The target is a putative bacterial tRNA (cytidine(34)-2'-O)-methyltransferase, modelled with this sequence: MEVVLFEPEIPANAGNVARTCVATGSKLTLIEPLGFFLSNRMLKRSGLDYWDKLDYQTKPDLESYLTAQKRPVYFFSSKATKSYTEIPFSDDDIYVFGSETKGLPPYLFDNYSERFYTLFQKKAVRCLNLSNTVAIVLYESWKHRDFC

The starting design is a 79-residue minibinder: GNRDYYRELVRFLRRALRRTRSRRRQRRLRALIREIRRILRHQPHVSDDEVFKMDLAVSGVLVGDPVLEQSFLDFLDAN

Modelled complex:
């Protein structure tokens, strides 16, 4: 599994997503620009054993990265009408999440609407935090493989 | 230990505060300094996870200024 965060803005969200990626054995890709920076110096300084297990990278452009991939790609947006539970989950999937304030570029929905999914929420509730959304998707995907 | 690291981090943040003309960054740096000082007054221990989260928060304040970014990376190498 791979998580792609498009232009993530909030340091705490990225930290929580990274922790979940380690816990689930998922790769993390961060699409620039970021609202923070993350370096091997910061990871080594922390002394946290699980950060050595994080497979992460940064890329300058979302579309260039995704077009180089031959794996299934699924996008998450409140504009979508299909539940994330309808995804035909596989172990090589790429899950793409938008920035906290801007979401994903509008052209993606216009061009690839059939690959867009959402997490349903009751009305009059604030949108779920990015890190919670990622965790729900990763654990649902991992469950489809019996957590193996 | 991690409490000594936080003392060094406050010194670094005060230097960064003097080196930026951005009022938004100045407010955010002051807020981080206050939070670290509160932690040092009230917590006998600071976990490695807390240090990482603080380092990431510092990076969020400095991002967009290459000189300040590099100065933080140099600070991390020294501490």
């Amino acid at each position: 599994m791979e998580v792609v965060l498009f232009e993530p803005e909030i340091p705490a969200n990225a930290g929580n997503v990274a922790r979940t990626c380690v816990a689930t054995g998922s790769k993390l890709t961060l699409i620039e620009p970021l609202g923070f920076f993350l370096s091997n110096r910061m990871l080594k300084r922390s002394g946290l054993d699980y950060w050595d297990k994080l497979d992460y990278q940064t890329k300058p452009d979302l579309e260039s990265y995704l077009t180089a991939q031959k794996r299934p790609v699924y996008f998450f947006s409140s504009k979508a009408t299909k539940s994330y539970t309808e995804i035909p989950f596989s172990d090589d999937d790429i899950y793409v999440f938008g920035s906290e304030t801007k979401g994903l570029p509008p052209y993606l929905f216009d061009n690839y609407s059939e690959r867009f999914y959402t997490l349903f929420q009751k009305k009059a509730v604030r949108c779920l935090n990015l890190s919670n959304t990622v965790a729900i998707v990763l654990y649902e995907s991992w469950k489809h493989r019996d957590f193996c | 230990g991690n409490r000594d690291y936080y003392r060094e981090l406050v010194r670094f943040l005060r230097r960064a505060l003097r080196r930026t003309r951005s009022r938004r960054r100045q407010r955010r740096l002051r807020a981080l300094i206050r939070e670290i000082r509160r932690i040092l007054r009230h917590q006998p221990h600071v976990s490695d996870d807390e240090v990482f989260k603080m380092d990431l928060a510092v990076s969020g304040v400095l991002v967009g200024d290459p000189v300040l970014e590099q100065s933080f990376l140099d600070f991390l190498d020294a501490n």

The site combines helices and loops of the target. P11, F36, L38, M42, L43 and W51 form a largely nonpolar surface, with F37 on a loop alongside and the polar N16 and S46 nearby. R19, R41 and R45 add positive charge. The binder meets this surface mainly through its third and fourth helices.

All structures and effects on binding described here are computational predictions, not measurements.

## Variant 1: L56P

Binder L56, in the third helix, rests against target P11, F36 and M42. Modelled in complex with the target, the L56P variant appears to be a much weaker binder. It has no reliable placement, so its contacts cannot be read. Proline lacks the backbone NH that a helix needs for hydrogen bonding, and probably distorts this helix while removing leucine's packing.

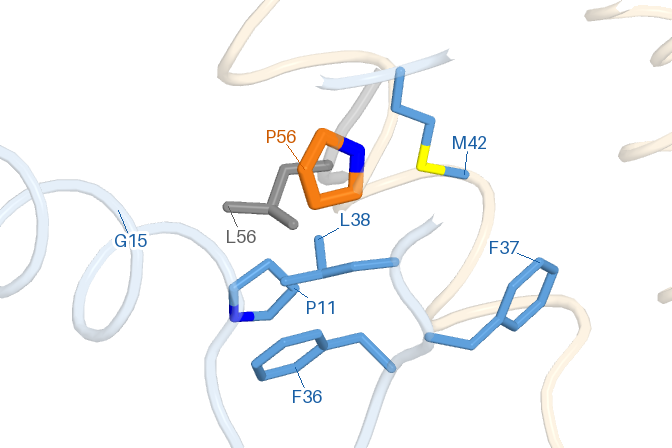
L56P near target P11, F36 and M42, with the old side chain in gray, the new one in orange and target residues in blue. Only one of the repeated predictions is pictured each time, with dashes for its possible hydrogen bonds; the description keeps to bonds found in a majority of the models.

## Variant 2: L56Y

L56Y replaces the same leucine, between target P11, F36 and M42, with tyrosine. Its predicted effect on binding is strongly unfavorable. Again, no trustworthy arrangement of the complex emerges. A rigid ring with a polar tip may be a poor fit for this nonpolar space. The starting design remains the best so far.

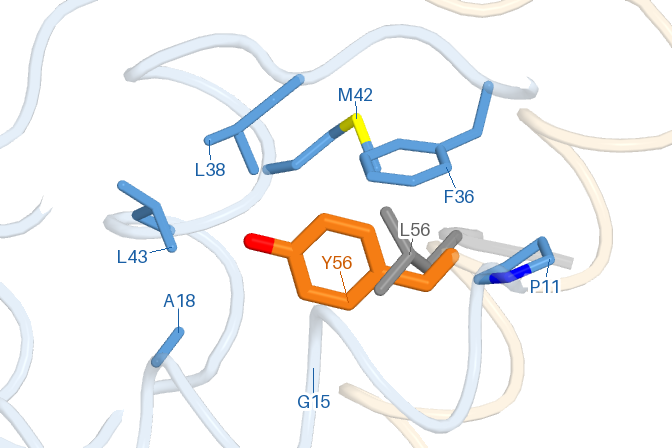
L56Y among target residues including P11, A18, F36 and M42.

## Variant 3: D55N

Binder D55, also in the third helix, lies against target M42, and D55N removes its charge with little change in shape. The modelled grip on the target tightens. N55 still touches M42, while elsewhere binder K53 gains a hydrogen bond to target N16 and binder V63 loses contact with target G35. A neutral amide is probably less costly than a carboxylate to shield from water beside methionine. D55N is carried forward.

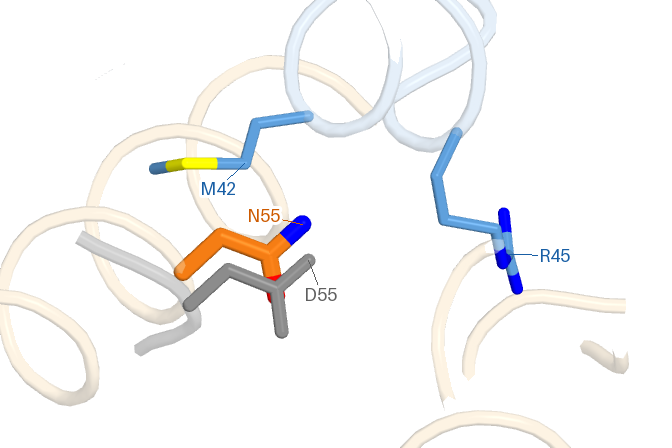
D55N beside target M42 and R45.

## Variant 4: G60M and N79E

G60M adds a long side chain where the third helix only grazes target P11, G35 and F36. N79E changes the binder's last residue, whose backbone hydrogen-bonds to target R45. Together they are predicted to destabilize the complex severely. The binder cannot be placed with confidence, and neither mutation is kept. Crowding by methionine is plausible, but the two effects cannot be separated.

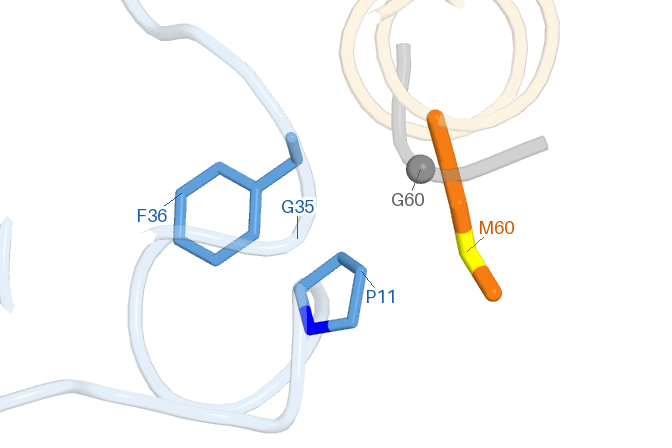
G60M facing target P11, G35 and F36.

## Variant 5: G60A

G60A adds just a methyl group at that close approach to target P11, G35 and F36. This mutation weakens predicted binding. The alanine does pack against P11 and F36, so added contact need not mean a better fit. Glycine, which stays, may let the helix sit closer to the target.

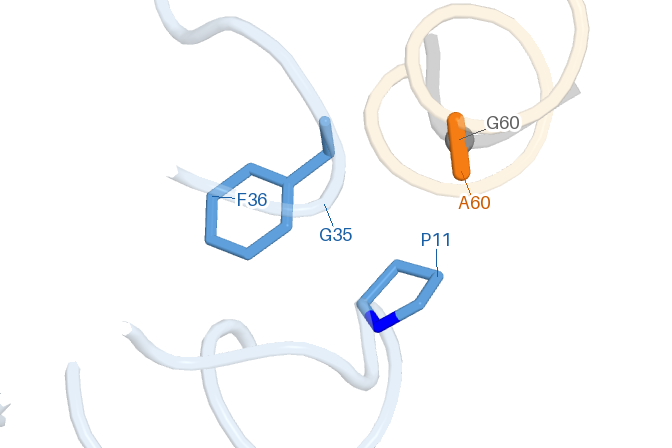
G60A facing target P11, G35 and F36.

## Variant 6: F72E

In the fourth helix, binder F72 packs against target F37. When F72E is evaluated for binding, the computed call is strongly unfavorable. Glutamate only brushes target F37 and M42, and binder K53 loses its hydrogen bond to target N16. New packing by binder L56 and V63 does not compensate. The likely cost is trading an aromatic partner for a charge beside nonpolar groups, and F72 is retained.

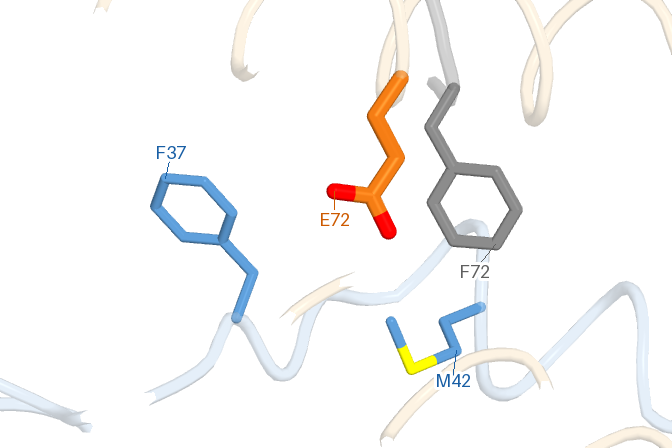
F72E near target F37 and M42.

## Variant 7: L62N and E69K

Binder L62, in the third helix, skims target F37, while binder E69, in the fourth, leans on it. Modelled with the target, the variant carrying L62N and E69K seems a far weaker binder and is set aside. Both new residues keep those contacts, but binder V63 trades target F37 for G35. Losing leucine or reversing the charge may disturb the binder around its V63 loop, though neither mutation can be blamed alone.

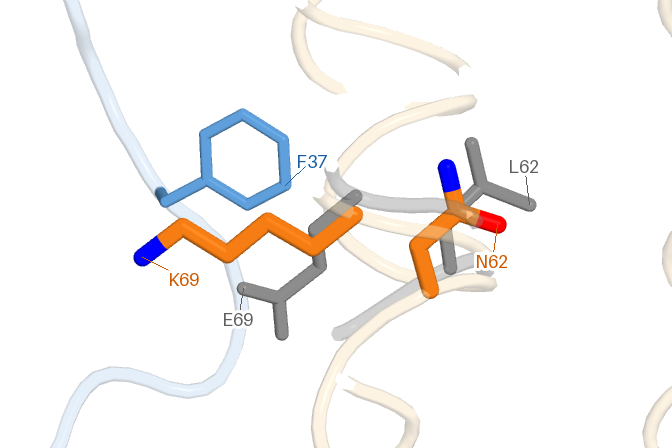
E69K and L62N around target F37.

## Variant 8: A57I

A57I enlarges a third-helix residue that makes only glancing contact with target P11. Its computed effect on binding is unfavorable, so alanine stays. Isoleucine engages P11 no better, and binder K53 now lies near the like-charged target R19. The branched side chain may shift its neighbors without adding useful packing.

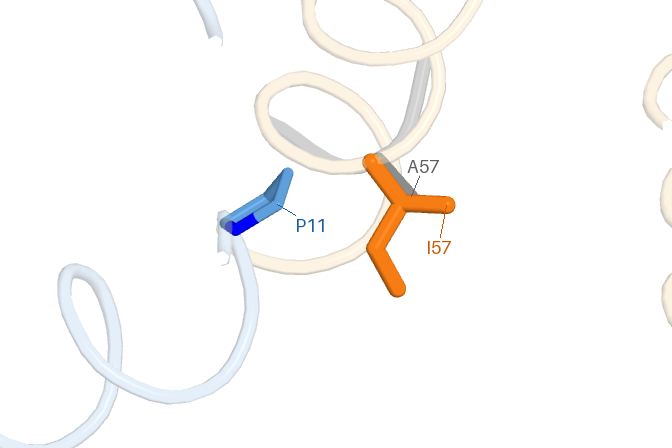
A57I beside target P11.

## Variant 9: D49K and L73A

D49K reverses a third-helix charge that forms a salt bridge with target R19. L73A shortens a fourth-helix residue that touches target F37 and R41 and hydrogen-bonds to R41 through its backbone. The predicted grip loosens, and the pair is dropped. K49 packs against target R19 and L48 but brings positive charges together, while A73 keeps only the packing against R41. Repulsion, lost contact or both could be responsible.

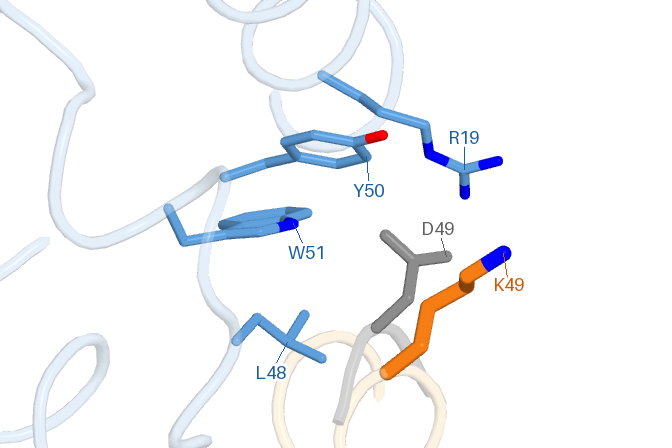
D49K with target R19, L48, Y50 and W51.

## Variant 10: L56I

In the best design so far, L56 contacts target F36 and M42. L56I keeps its volume but moves the branch nearer the backbone. The computed outcome is a less stable complex. Isoleucine reaches target P11, F36 and L38 but gives up M42. Shape seems to matter here as well as hydrophobicity, and leucine stays.

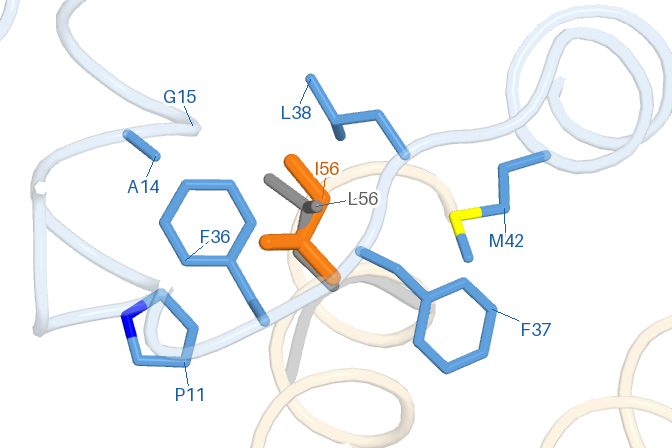
L56I among target residues including P11, F36, L38 and M42.

## Variant 11: N79D

N79D puts an acidic side chain on the terminal residue, whose backbone hydrogen-bonds to target R45. The mutation leaves predicted binding about as it is. D79 packs against R45 and forms a salt bridge in place of the backbone bond. At a chain end that is probably mobile and hydrated, this may be an even trade. N79 is kept.

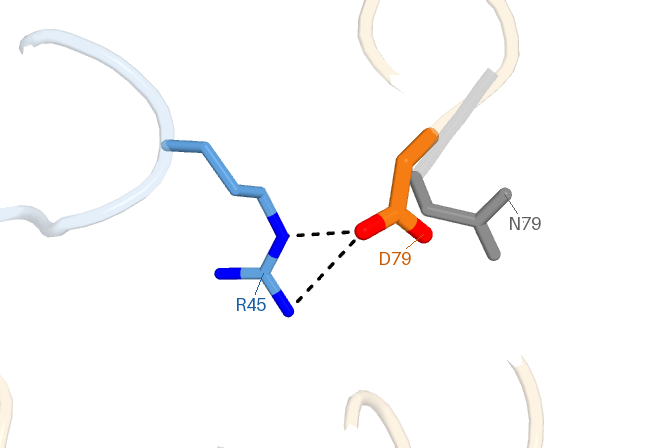
N79D next to target R45.

## Variant 12: N55D and A78Q

N55D restores the charge against target M42, and A78Q changes a fourth-helix residue with no consistent target contact. The computational call on binding is unfavorable, and neither is adopted. D55 still touches M42 and Q78 remains unengaged. Binder K53 loses its bond to target N16 and binder V63 regains target G35, reversing the shifts seen with D55N. That points toward position 55, although A78Q may contribute.

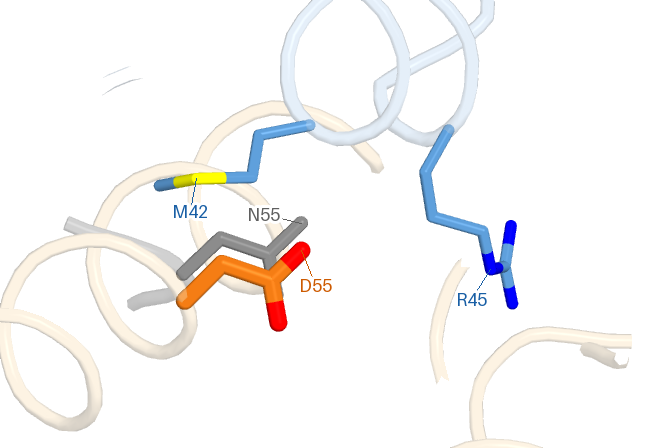
N55D beside target M42 and R45.

## Variant 13: L56F

L56F places an aromatic ring where leucine meets target F36 and M42. In the modelled complex, this variant looks like a weaker binder. Phenylalanine spreads across target P11, A14, G15, F36, L38 and M42, yet the bond from binder K53 to target N16 disappears. Accommodating the ring may compromise the surrounding fit, and leucine is again retained.

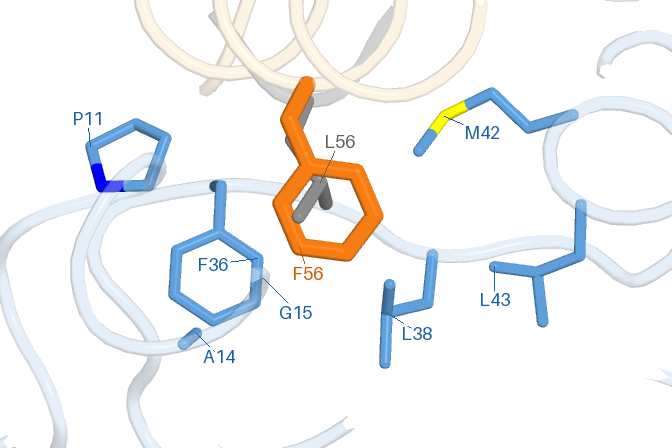
L56F among target residues including P11, A14, G15, F36, L38 and M42.

## Variant 14: D48N and L73E

D48N neutralizes a third-helix residue lying against target S46 and G47. L73E puts a charge where leucine contacts target F37 and R41. Their combined effect on predicted binding is roughly nil. N48 adds contact with target L48 and a hydrogen bond to the backbone of G47. E73 hydrogen-bonds to target S39 and forms a salt bridge with R41, but leaves F37. Gains and losses may cancel, or both mutations may matter little. The best design so far is unchanged.

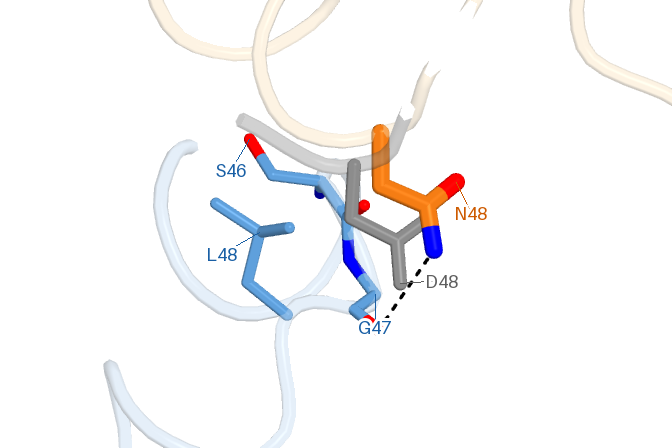
D48N with target S46, G47 and L48.

## Variant 15: Y5E

Binder Y5 reaches from the first helix to lie against target R45. With Y5E, the modelled grip neither tightens nor loosens appreciably. Glutamate keeps the contact and adds a salt bridge. Binder L56 and V63 gain packing, while binder L73 loses its packing against target R41. An exposed ion pair may barely repay the cost of displacing water. Y5E is not carried forward.

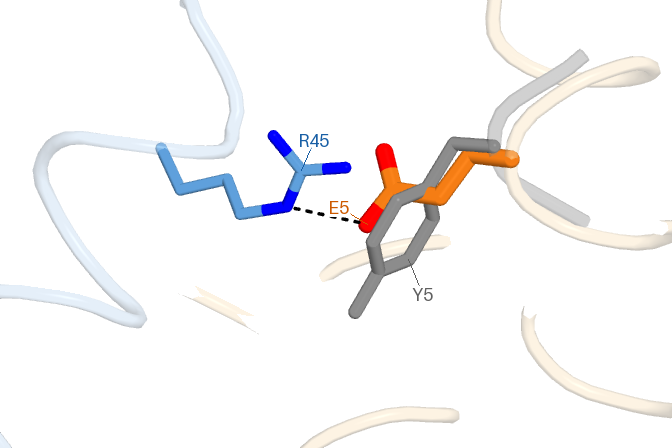
Y5E next to target R45.

## Variant 16: D48N and K53F

D48N, beside target S46 and G47, is now paired with K53F, which replaces the third-helix lysine that hydrogen-bonds to target N16. The pair is predicted to stabilize the complex. N48 hydrogen-bonds to the backbones of target S46 and G47 and touches L48, while F53 lies across target A12, G15 and N16. Binder D49, L56 and V63 also gain contacts.

Small residues on the target helix plausibly leave a flat surface for the ring, and removing lysine may ease repulsion from target R19. Neither mutation is tested alone, so the credit belongs to the pair. Both join D55N in the best design so far.

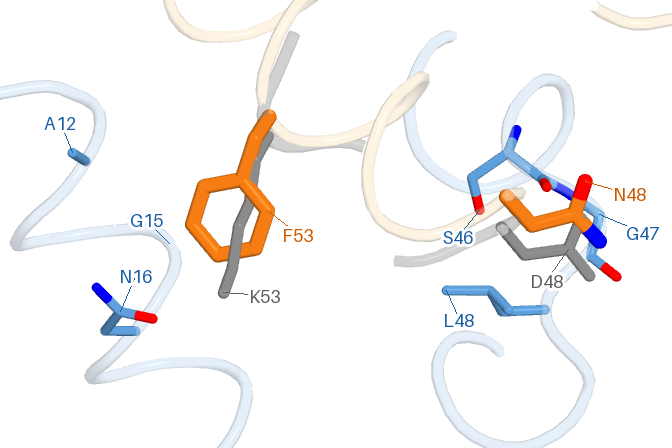
D48N and K53F with target A12, G15, N16, S46, G47 and L48.

## Variant 17: L56V

L56V shortens the leucine that now touches target P11, F36 and M42. The mutation greatly weakens computed binding and is discarded. Valine contacts target P11, L38 and M42 but misses F36, and binder F52 loses target L38. With larger, smaller and differently branched replacements all faring worse, this pocket appears to suit leucine's particular reach and shape.

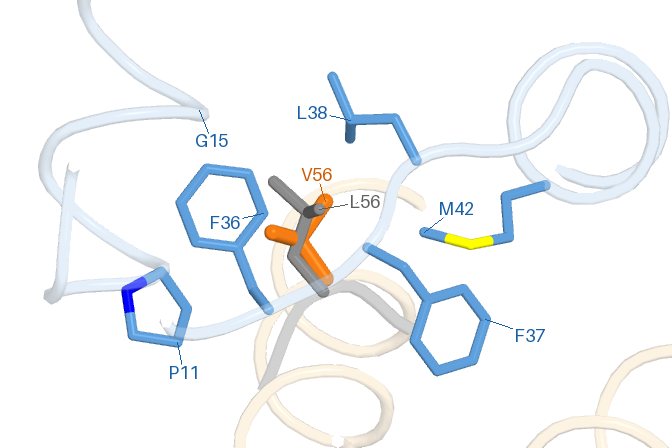
L56V among target residues including P11, F36, L38 and M42.

## Variant 18: Y5F

Y5F removes the hydroxyl from the binder ring that rests on target R45. Evaluated for binding, it receives a favorable prediction. F5 keeps the R45 contact, and binder F52 gains a backbone hydrogen bond to target S46. Binder N48 loses its bond to target G47, and both it and D49 leave target L48. These shifts do not clearly explain the improvement. Y5F is carried forward.

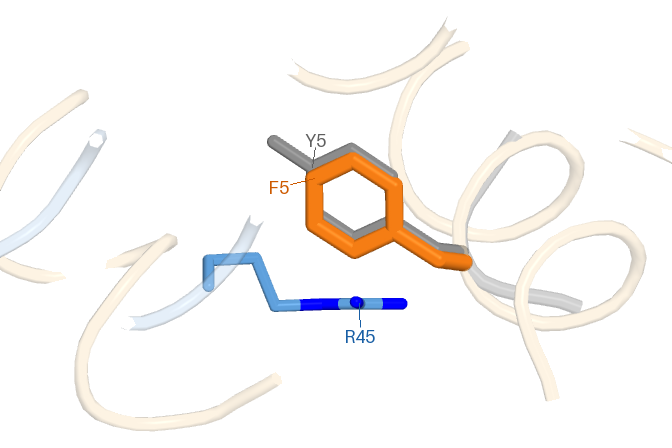
Y5F next to target R45.

## Variant 19: F52G

Binder F52, in the third helix, nestles among target L38, L43, S46 and W51, with a backbone hydrogen bond to S46. F52G removes its side chain. As modelled, the variant is a far weaker binder. Glycine merely grazes target G47 and L48, and binder N2, N48 and L56 also lose contacts. The ring probably anchors this region, and glycine may loosen the helix too. F52 stays.

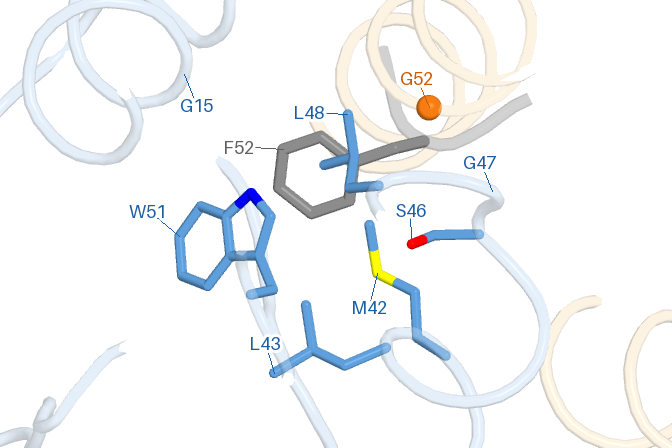
F52G among target residues including L43, S46, G47, L48 and W51.

## What this target wants

The best design overall is variant 18, which carries Y5F, D48N, K53F and D55N. It is predicted to bind far better than the starting design, and its interface is modelled with confidence.

Its sequence is: GNRDFYRELVRFLRRALRRTRSRRRQRRLRALIREIRRILRHQPHVSNDEVFFMNLAVSGVLVGDPVLEQSFLDFLDAN

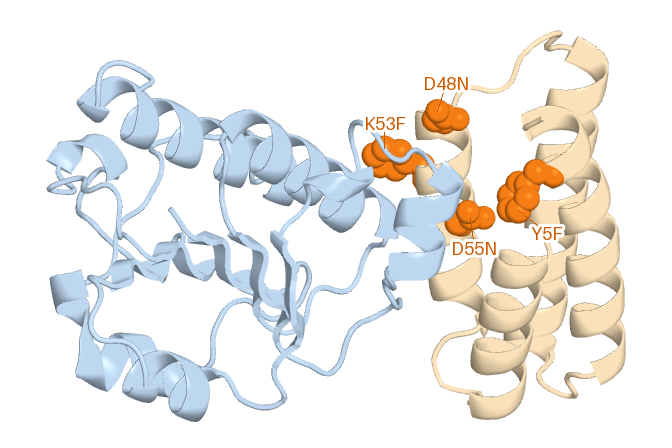
The final complex, with the target in pale blue, the binder in pale orange and the side chains changed by Y5F, D48N, K53F and D55N as orange spheres.

The predictions favor a closely fitted nonpolar center on the binder's third helix. This means phenylalanine at 52 against target L38, L43 and W51, leucine at 56 against target P11, F36 and M42, and small residues at 57 and 60. Neutral asparagine is preferred to aspartate at 55. Binder N48 and F53 are favored as a pair, placing an amide by target S46 and a ring over target A12, G15 and N16.

Around that center, binder S59 hydrogen-bonds to the backbone of target F37, which binder V63, E69, F72 and L73 surround, with phenylalanine strongly preferred to glutamate at 72. Binder D49 pairs with target R19, and binder D74 and D77 with target R41, although these salt bridges are not tested individually. Against target R45, phenylalanine is the favored residue at binder position 5.

The predictions argue against reshaping binder L56, stripping the rings from F52 or F72, and enlarging A57 or G60. They show no clear reward for extra salt bridges to target R45, or for added contacts that come at the expense of the central fit.